Side-chain replacements in a nanobody against an Aha1-like domain

The target is an Activator of Hsp90 ATPase homologue 1/2-like C-terminal domain-containing protein from Alphaproteobacteria, possibly just one domain of it: MLARTEKMADDELVIERVFDAPVALVWRIWSDPEHLKRWFGPADFTCPVFELDFREGGTYRAMIHADKYGDSWFGGTFAQIRPNEKIVMSFAWEEGSGETHDTTITVTFAEKDGRTVQRFRQAPFPDVESRDSHYDGWSECLDKGLAYGERLAGEA

The starting binder is a nanobody of 120 residues: QVQLQESGGGLVQAGGSLRLSCAASGSSLSTYANGWYRQAPGKEREQVAGISRAGLTYYADSVKGRFTISRDNDTVYLQMNSLKPEDTAVYYCAAKLGIFGLYPPDSEYWGQGTQVTVSS

Computed backbone of the complex, before any changes:
Amino acid sequence: MLARTEKMADDELVIERVFDAPVALVWRIWSDPEHLKRWFGPADFTCPVFELDFREGGTYRAMIHADKYGDSWFGGTFAQIRPNEKIVMSFAWEEGSGETHDTTITVTFAEKDGRTVQRFRQAPFPDVESRDSHYDGWSECLDKGLAYGERLAGEA
Amino acid sequence: QVQLQESGGGLVQAGGSLRLSCAASGSSLSTYANGWYRQAPGKEREQVAGISRAGLTYYADSVKGRFTISRDNDTVYLQMNSLKPEDTAVYYCAAKLGIFGLYPPDSEYWGQGTQVTVSS
């Protein structure tokens, strides 16, 4: 609750995570579909499909699954990729899965004192209800990514 | 599949406080959003507070600054301070599935309600 008192515009979400891991490892969990499939999705979801052409102009298409929700498909196109620094991509749910309104996701990475600060931003949302529901989903998803990335770092 | 039971209601004088609890059994609350709703006689049920799966909170304007929702794995709480006679109602807790704008059917669970009565 108190962490949400920082200003966000009503149509955007921003989530930060700090990894006890080098930036190259955190970058790898975003750039390799075999890694993405292991951590993407909220707590009770799996990610059985993540098709990824990881380059500027490339596309991605993925599906998350939970028994009560069924299959939920989403995808987009990469507008910008700066290795170990920045990913900009579009995001929308496919018709029949969720809201088809296009948004832009920006993920930035900065290594500081042997740790990686990841900042995740998505905008614009059509209303606060949609923004809050996606904040909820990304919060859980990014917690899984944090745990996965730190576990991977510990296995080095 | 989750079963919810409210407690902590009762009679209180205006300006007083109550703490409602909503105990969950059958499964953990960790994959649910939770809410507190109230219904006064002759009125529609209204949501007074909510907490998302990730801990985002929502409050109706009529209770902001006076009510606080919180949750652990098995229990949802509503701390009600500075109570007013207009807060008199039956209070219900709910557990609802939904995330990422994805809402499965038949995914709402409700408690039986607990009466809160605020006298002047």
């Amino acid at each position: 609750m108190l962490a949400r008192t920082e200003k966000m515009a009503d149509d955007e979400l921003v989530i930060e995570r700090v990894f006890d891991a080098p930036v190259a490892l955190v970058w790898r969990i975003w750039s390799d579909p075999e890694h993405l499939k292991r951590w993407f999705g909220p707590a009770d979801f799996t990610c059985p499909v993540f098709e990824l052409d990881f380059r500027e102009g490339g596309t991605y298409r993925a599906m998350i699954h939970a028994d009560k929700y069924g299959d939920s498909w989403f995808g987009g196109t990469f507008a910008q990729i700066r290795p170990n620094e920045k990913i900009v991509m579009s995001f929308a749910w496919e018709e029949g899965s969720g809201e088809t309104h296009d948004t832009t996701i920006t993920v930035t990475f900065a290594e500081k004192d042997g740790r990686t600060v990841q900042r995740f931003r998505q905008a614009p949302f059509p209303d606060v209800e949609s923004r809050d529901s996606h904040y909820d989903g990304w919060s859980e998803c990014l917690d899984k990514g944090l745990a996965y990335g730190e576990r991977l770092a510990g296995e080095a | 599949q989750v079963q919810l039971q409210e407690s902590g209601g009762g009679l209180v004088q205006a300006g007083g406080s109550l703490r409602l609890s909503c105990a969950a059994s059958g499964s953990s609350l960790s994959t649910y959003a939770n809410g507190w709703y109230r219904q006064a006689p002759g009125k529609e049920r209204e949501q007074v507070a909510g907490i998302s799966r990730a801990g985002l909170t929502y409050y109706a304007d009529s209770v902001k600054g006076r009510f606080t929702i919180s949750r652990d794995n098995d229990t949802v709480y509503l701390q009600m301070n500075s109570l007013k006679p207009e807060d008199t109602a039956v209070y219900y807790c709910a557990a609802k599935l939904g995330i990422f704008g994805l809402y499965p059917p038949d995914s709402e669970y409700w408690g039986q309600g607990t009466q809160v009565t605020v006298s002047s």

Numbering runs sequentially along each chain, without an antibody scheme. The site on the target combines a helical stretch from Ser130 to Glu140, strand residues Ile64, Tyr69, Ser72 and Trp93, and loops carrying Pro42 to Phe45, Lys68 and Glu99. The nanobody's CDR2 lies against the acidic side of the helix, CDR1 touches target Asp44, and CDR3 lays Ile99, Phe100 and Leu102 on a largely hydrophobic surface. All structures and effects described here come from computation, not measurement. Each design is built on, and compared with, the best one so far, called the template.

The first design changes binder Leu56 to Asn and Tyr109 to Val, and predicted affinity falls. Leu56 in CDR2 rests against target Asp132 and Tyr135, whereas Asn only grazes the helix, and nearby binder Ala54 loses its hold on target Asp136. Tyr109 has only a marginal contact with target Lys68 to give up. Lost packing at position 56 is the likelier cause, though the two replacements are not separated.

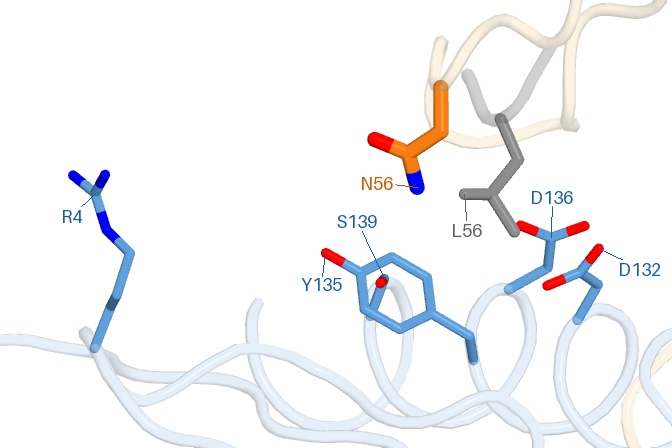
Binder Leu56 to Asn, with the old side chain in gray, the new one in orange, and target residues including Asp132, Tyr135 and Asp136 in blue. Dashes in these pictures mark polar contacts in a single prediction; a bond that most other predictions lack is treated as absent in the text.

Binder Pro104 to Ala, in CDR3, is computed to be unfavorable. The proline ring lies against both Lys68 and Tyr69 of the target, while Ala reaches only Tyr69. The backbone hydrogen bond from binder Gly98 to that tyrosine also disappears. Proline probably contributes both a packing surface and a restraint on the loop's shape.

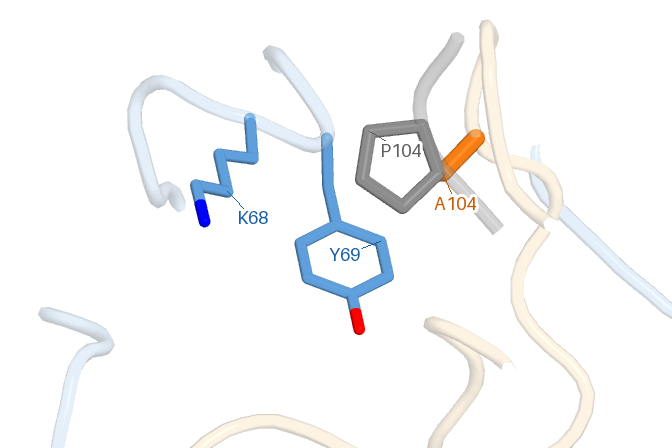
Binder Pro104 to Ala beside target Lys68 and Tyr69.

With binder Gly55 to Ile, Phe100 to Trp and Tyr109 to Val together, predicted affinity is about the same, so the template stays. Phe100 sits in a pocket formed by target Pro42, Ile64, Trp93, His134, Gly137 and Trp138. Trp keeps these neighbours and reaches target Phe40 and Gly41 too, while neither Ile55 nor Val109 makes a lasting contact. Meanwhile, binder Arg53 loses its salt bridge to target Asp44. The pocket seems able to take a larger ring, although gains and losses may be cancelling.

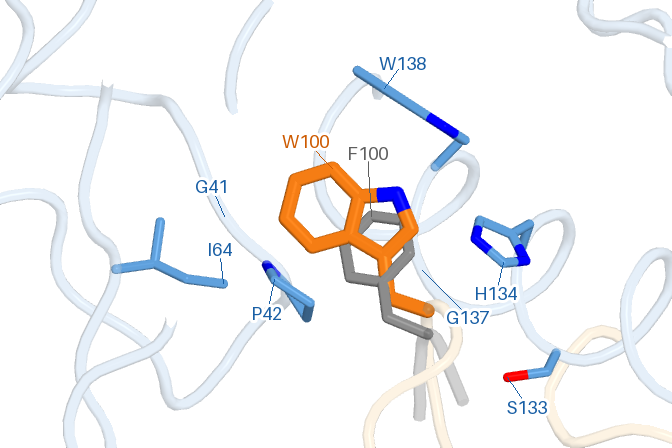
Binder Phe100 to Trp among target Pro42, Ile64, His134 and Trp138.

Changing binder Arg53 to Tyr and Leu102 to Asp makes the modelled interface deteriorate sharply. Arg53 forms salt bridges with target Asp44 and Glu140; Tyr can hydrogen bond to Glu140 but offers no positive charge. Leu102 covers target Tyr69, Ser72 and Trp93, of which Asp retains only Tyr69. Removing a cation from an acidic site and putting a carboxylate against aromatic rings could both be costly.

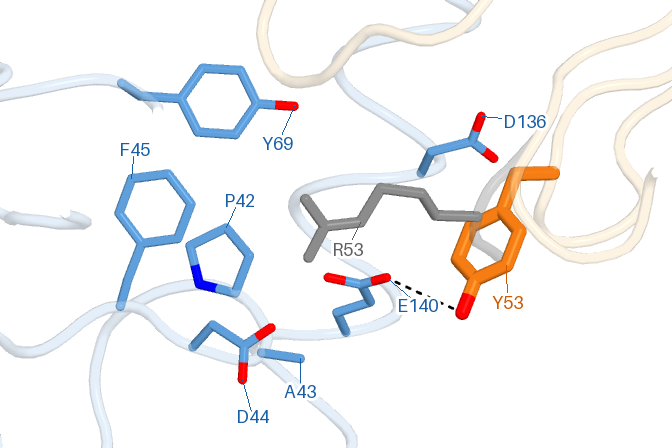
Binder Arg53 to Tyr near target Asp44, Asp136 and Glu140.

Pairing binder Thr31 to Leu with Pro104 to Ala gives a lower predicted affinity. In CDR1, Leu touches target Asp44 just as Thr does, while Ala104 again lets go of target Lys68. New packing elsewhere along CDR3 does not make up the difference, and the result resembles that of removing the proline alone.

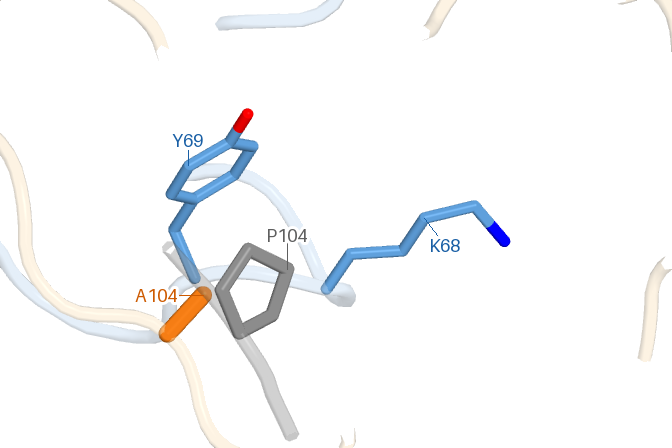
Binder Pro104 to Ala, with target Lys68 and Tyr69 alongside.

On its own, binder Thr31 to Leu leaves predicted affinity essentially unchanged. Here Leu makes no consistent contact with the target, so the original touch on target Asp44 appears to matter little. This also points to Ala104 as the liability in the preceding pair. The starting sequence remains the template.

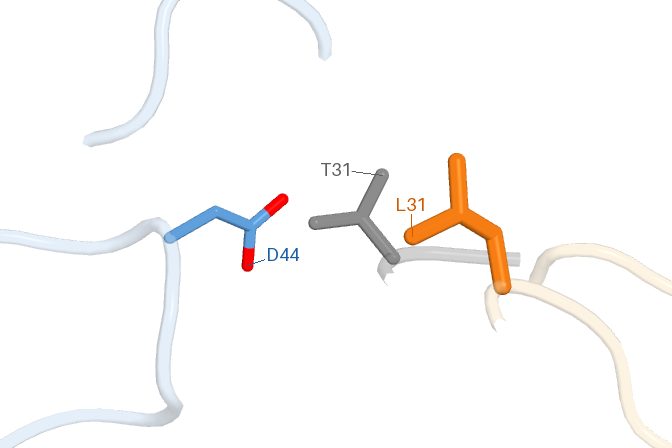
Binder Thr31 to Leu next to target Asp44.

The next design combines binder Thr31 to Leu, Ile99 to Val and Tyr103 to Lys, and predicted affinity rises. Val99 keeps the contacts of Ile with target Pro42, Phe45, Tyr69 and Asp136, giving up only Gly137. Tyr103 skims target Glu129 and Ser133, whereas Lys has no settled partner, and Leu31 lies against target Asp44. Elsewhere, binder Tyr58 gains packing and a hydrogen bond with target Asp132. Lys may suit the acidic surroundings at a distance, but no single replacement can be credited. All three enter the template.

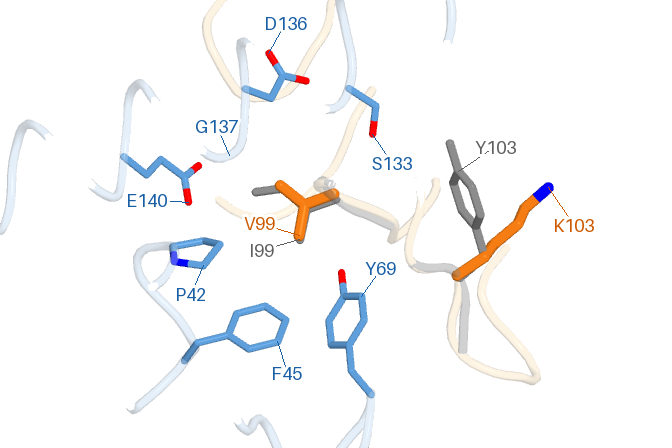
Binder Ile99 to Val and Tyr103 to Lys, with target Pro42, Phe45, Tyr69, Ser133 and Asp136.

Binder Ala33 to Val is predicted to boost binding, and it is carried forward. Ala at this CDR1 position has no regular contact with the target, and Val only just reaches target Asp136. Binder Phe100 gains backbone hydrogen bonds to target Trp93 and His134, while binder Tyr58 loses its recent contacts. The branched side chain may help support the binding loops, but its own contact hardly explains the gain.

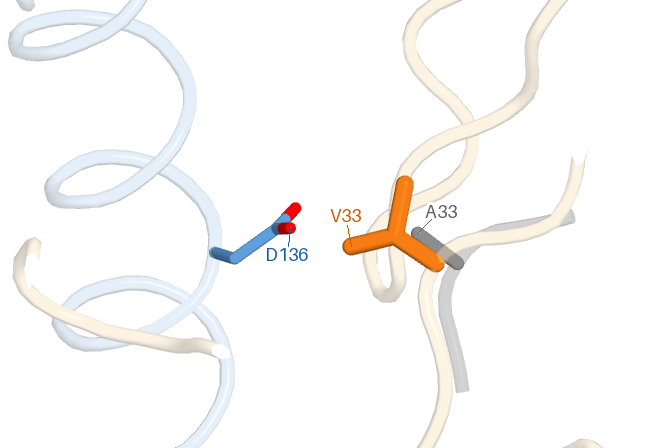
Binder Ala33 to Val near target Asp136.

With binder Gly98 to Ile and Gly101 to Glu, the modelled interface improves, and both replacements join the template. Position 98 makes the same backbone hydrogen bond to target Tyr69 as before. Glu101 preserves the backbone bond to target Ser133, and adds packing against target Glu99, Ser130 and His134 and a hydrogen bond to Ser130. The extra backbone bonds of binder Phe100 go away. The new contacts suggest a role for Glu101, though replacing either glycine could also stiffen CDR3.

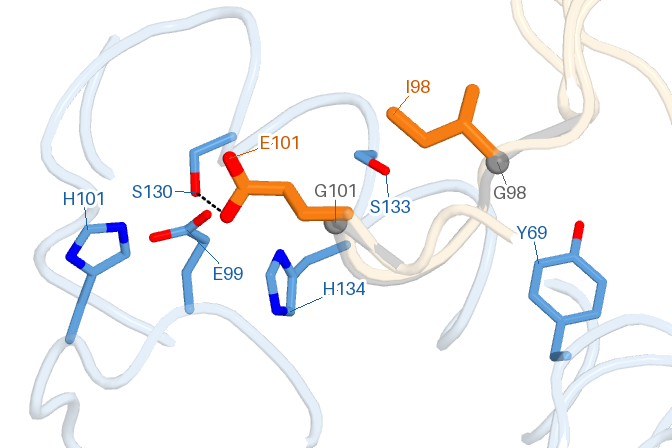
Binder Gly98 to Ile and Gly101 to Glu, with target Tyr69, Glu99, Ser130, Ser133 and His134.

Binder Arg53 to Pro, Phe100 to Trp and Pro104 to Phe are together computed to be strongly unfavorable. The nanobody can no longer be placed reliably on the target, so there are no new contacts to interpret. Pro cannot supply the salt bridges of Arg53, and Phe removes the backbone restraint at 104. Since Trp100 is tolerated in an earlier combination, the other two replacements are the more likely culprits.

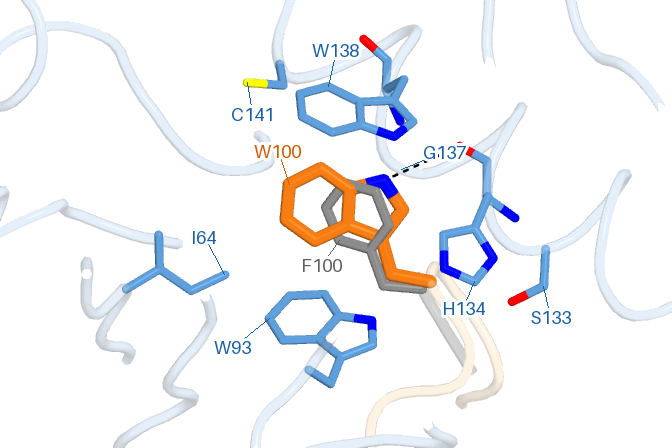
Binder Phe100 to Trp, with target Ile64, Trp93, His134 and Trp138.

Changing binder Ala54 to Trp makes predicted affinity fall steeply. Ala fits against target Tyr135 and Asp136, with a backbone hydrogen bond to the latter. Trp retains all this, extends to target Ser139, Glu140 and Asp143, and hydrogen bonds to Glu140. These contacts do not account for the loss. Perhaps the bulky ring crowds the helix or shields its carboxylates from water.

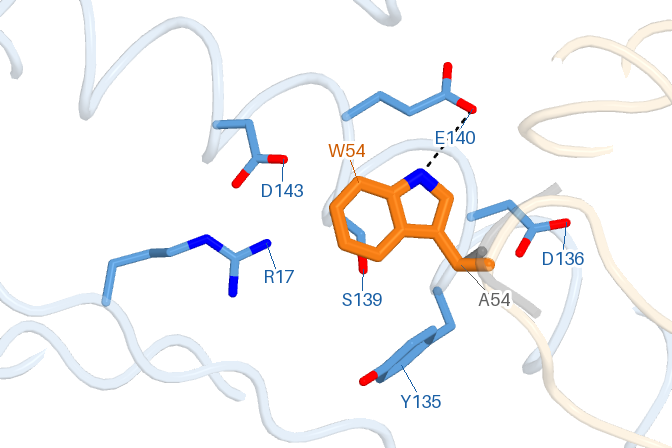
Binder Ala54 to Trp along target Tyr135, Asp136, Ser139, Glu140 and Asp143.

For binder Arg53 to Tyr alone, predicted affinity is much lower. Tyr lies against target Asp136 and Glu140 and bonds to the Asp136 backbone, but the salt bridges to Asp44 and Glu140 are gone. Binder Val99 also loses touch with target Asp136. With the replacement now isolated, the natural inference is that this acidic patch needs a positive charge, for which aromatic packing is a poor substitute.

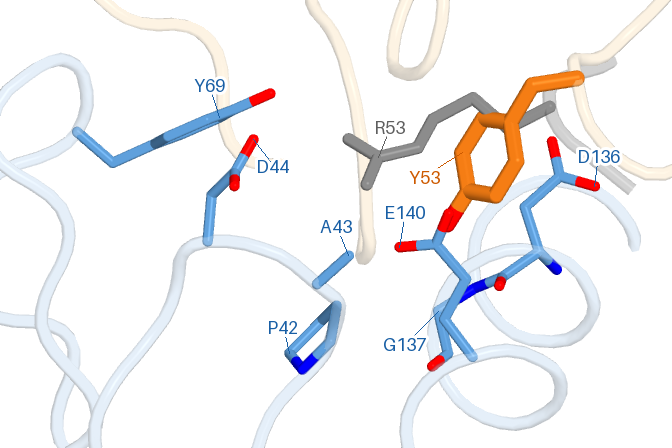
Binder Arg53 to Tyr amid target Asp44, Tyr69, Asp136 and Glu140.

Binder Leu31 to Trp with Pro104 to Gly is predicted to diminish binding. Position 31 shifts its contact from target Asp44 to Ala43, and Gly104 only brushes target Lys68 and Tyr69. Binder Arg53 also loses its bridge to target Asp44, and binder Phe100 its contact with target Ile64. The result fits the earlier cost of removing the proline, although Trp31 may share the blame.

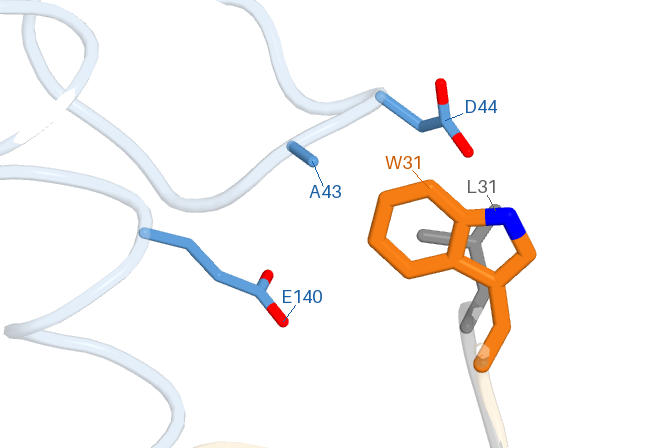
Binder Leu31 to Trp near target Ala43, Asp44 and Glu140.

When binder Val99 to Asn is combined with Phe100 to Tyr, the modelled interface deteriorates severely. No dependable binding arrangement emerges. In the template, Val99 rests on target Pro42, Phe45 and Tyr69, and Phe100 fills the adjoining pocket. Both replacements bring polar groups to this mostly nonpolar surface, where they may lack hydrogen-bond partners, but their separate effects are unknown.

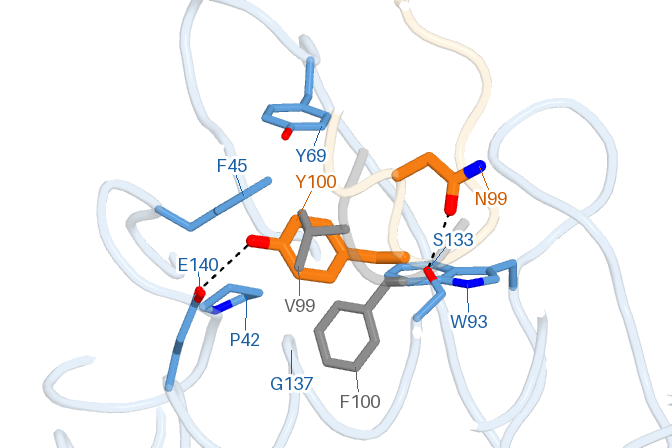
Binder Val99 to Asn and Phe100 to Tyr, with target Pro42, Phe45, Tyr69 and Trp93.

Binder Val99 to Ile makes no appreciable difference to predicted affinity, and the template keeps Val. Ile restores the contact with target Gly137 and holds the rest. Either branched hydrophobic residue seems to serve, which suggests that the earlier gain accompanying Val99 owes more to the replacements made with it.

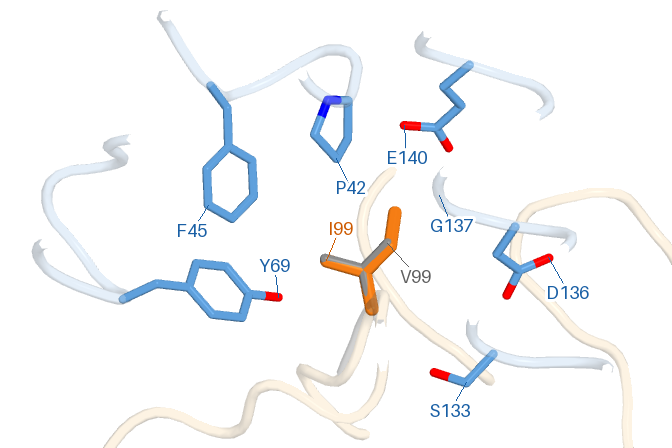
Binder Val99 to Ile beside target Pro42, Phe45, Tyr69 and Gly137.

The best design overall carries Thr31 to Leu, Ala33 to Val, Gly98 to Ile, Ile99 to Val, Gly101 to Glu and Tyr103 to Lys. Its predicted affinity is far higher than that of the starting nanobody, and its interface is modelled with confidence. Its sequence is: QVQLQESGGGLVQAGGSLRLSCAASGSSLSLYVNGWYRQAPGKEREQVAGISRAGLTYYADSVKGRFTISRDNDTVYLQMNSLKPEDTAVYYCAAKLIVFELKPPDSEYWGQGTQVTVSS

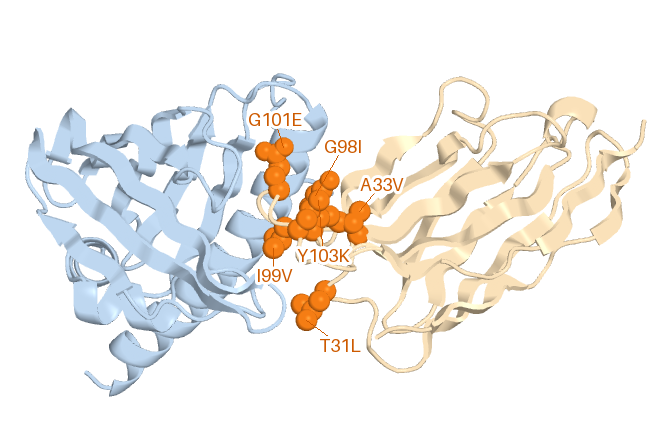
The final complex, with the target in pale blue, the binder in pale orange, and side chains that differ from the start as orange spheres.

Against this target, the predictions favor a hydrophobic CDR3 core flanked by charge pairing from CDR2. The core wants Val or Ile at binder position 99, Phe at 100 (Trp may be tolerated), Leu at 102 against target Tyr69 and Trp93, and Pro at 104 against target Lys68 and Tyr69. In CDR2, they favor Arg53 bridging target Asp44 and Glu140, a small residue at 54, and probably Leu at 56, with the unaltered Ser52 hydrogen bonding to target Asp136.

The computed gains come around this core: Val at binder position 33, Ile98 and Glu101 as a pair, and the combination that includes Lys103. Position 31 accepts either Thr or Leu. The predictions argue against removing the charge at 53, adding bulk at 54 or giving up the proline at 104 and, on the evidence of combined replacements, against adding polar groups at 56, 99, 100 or 102.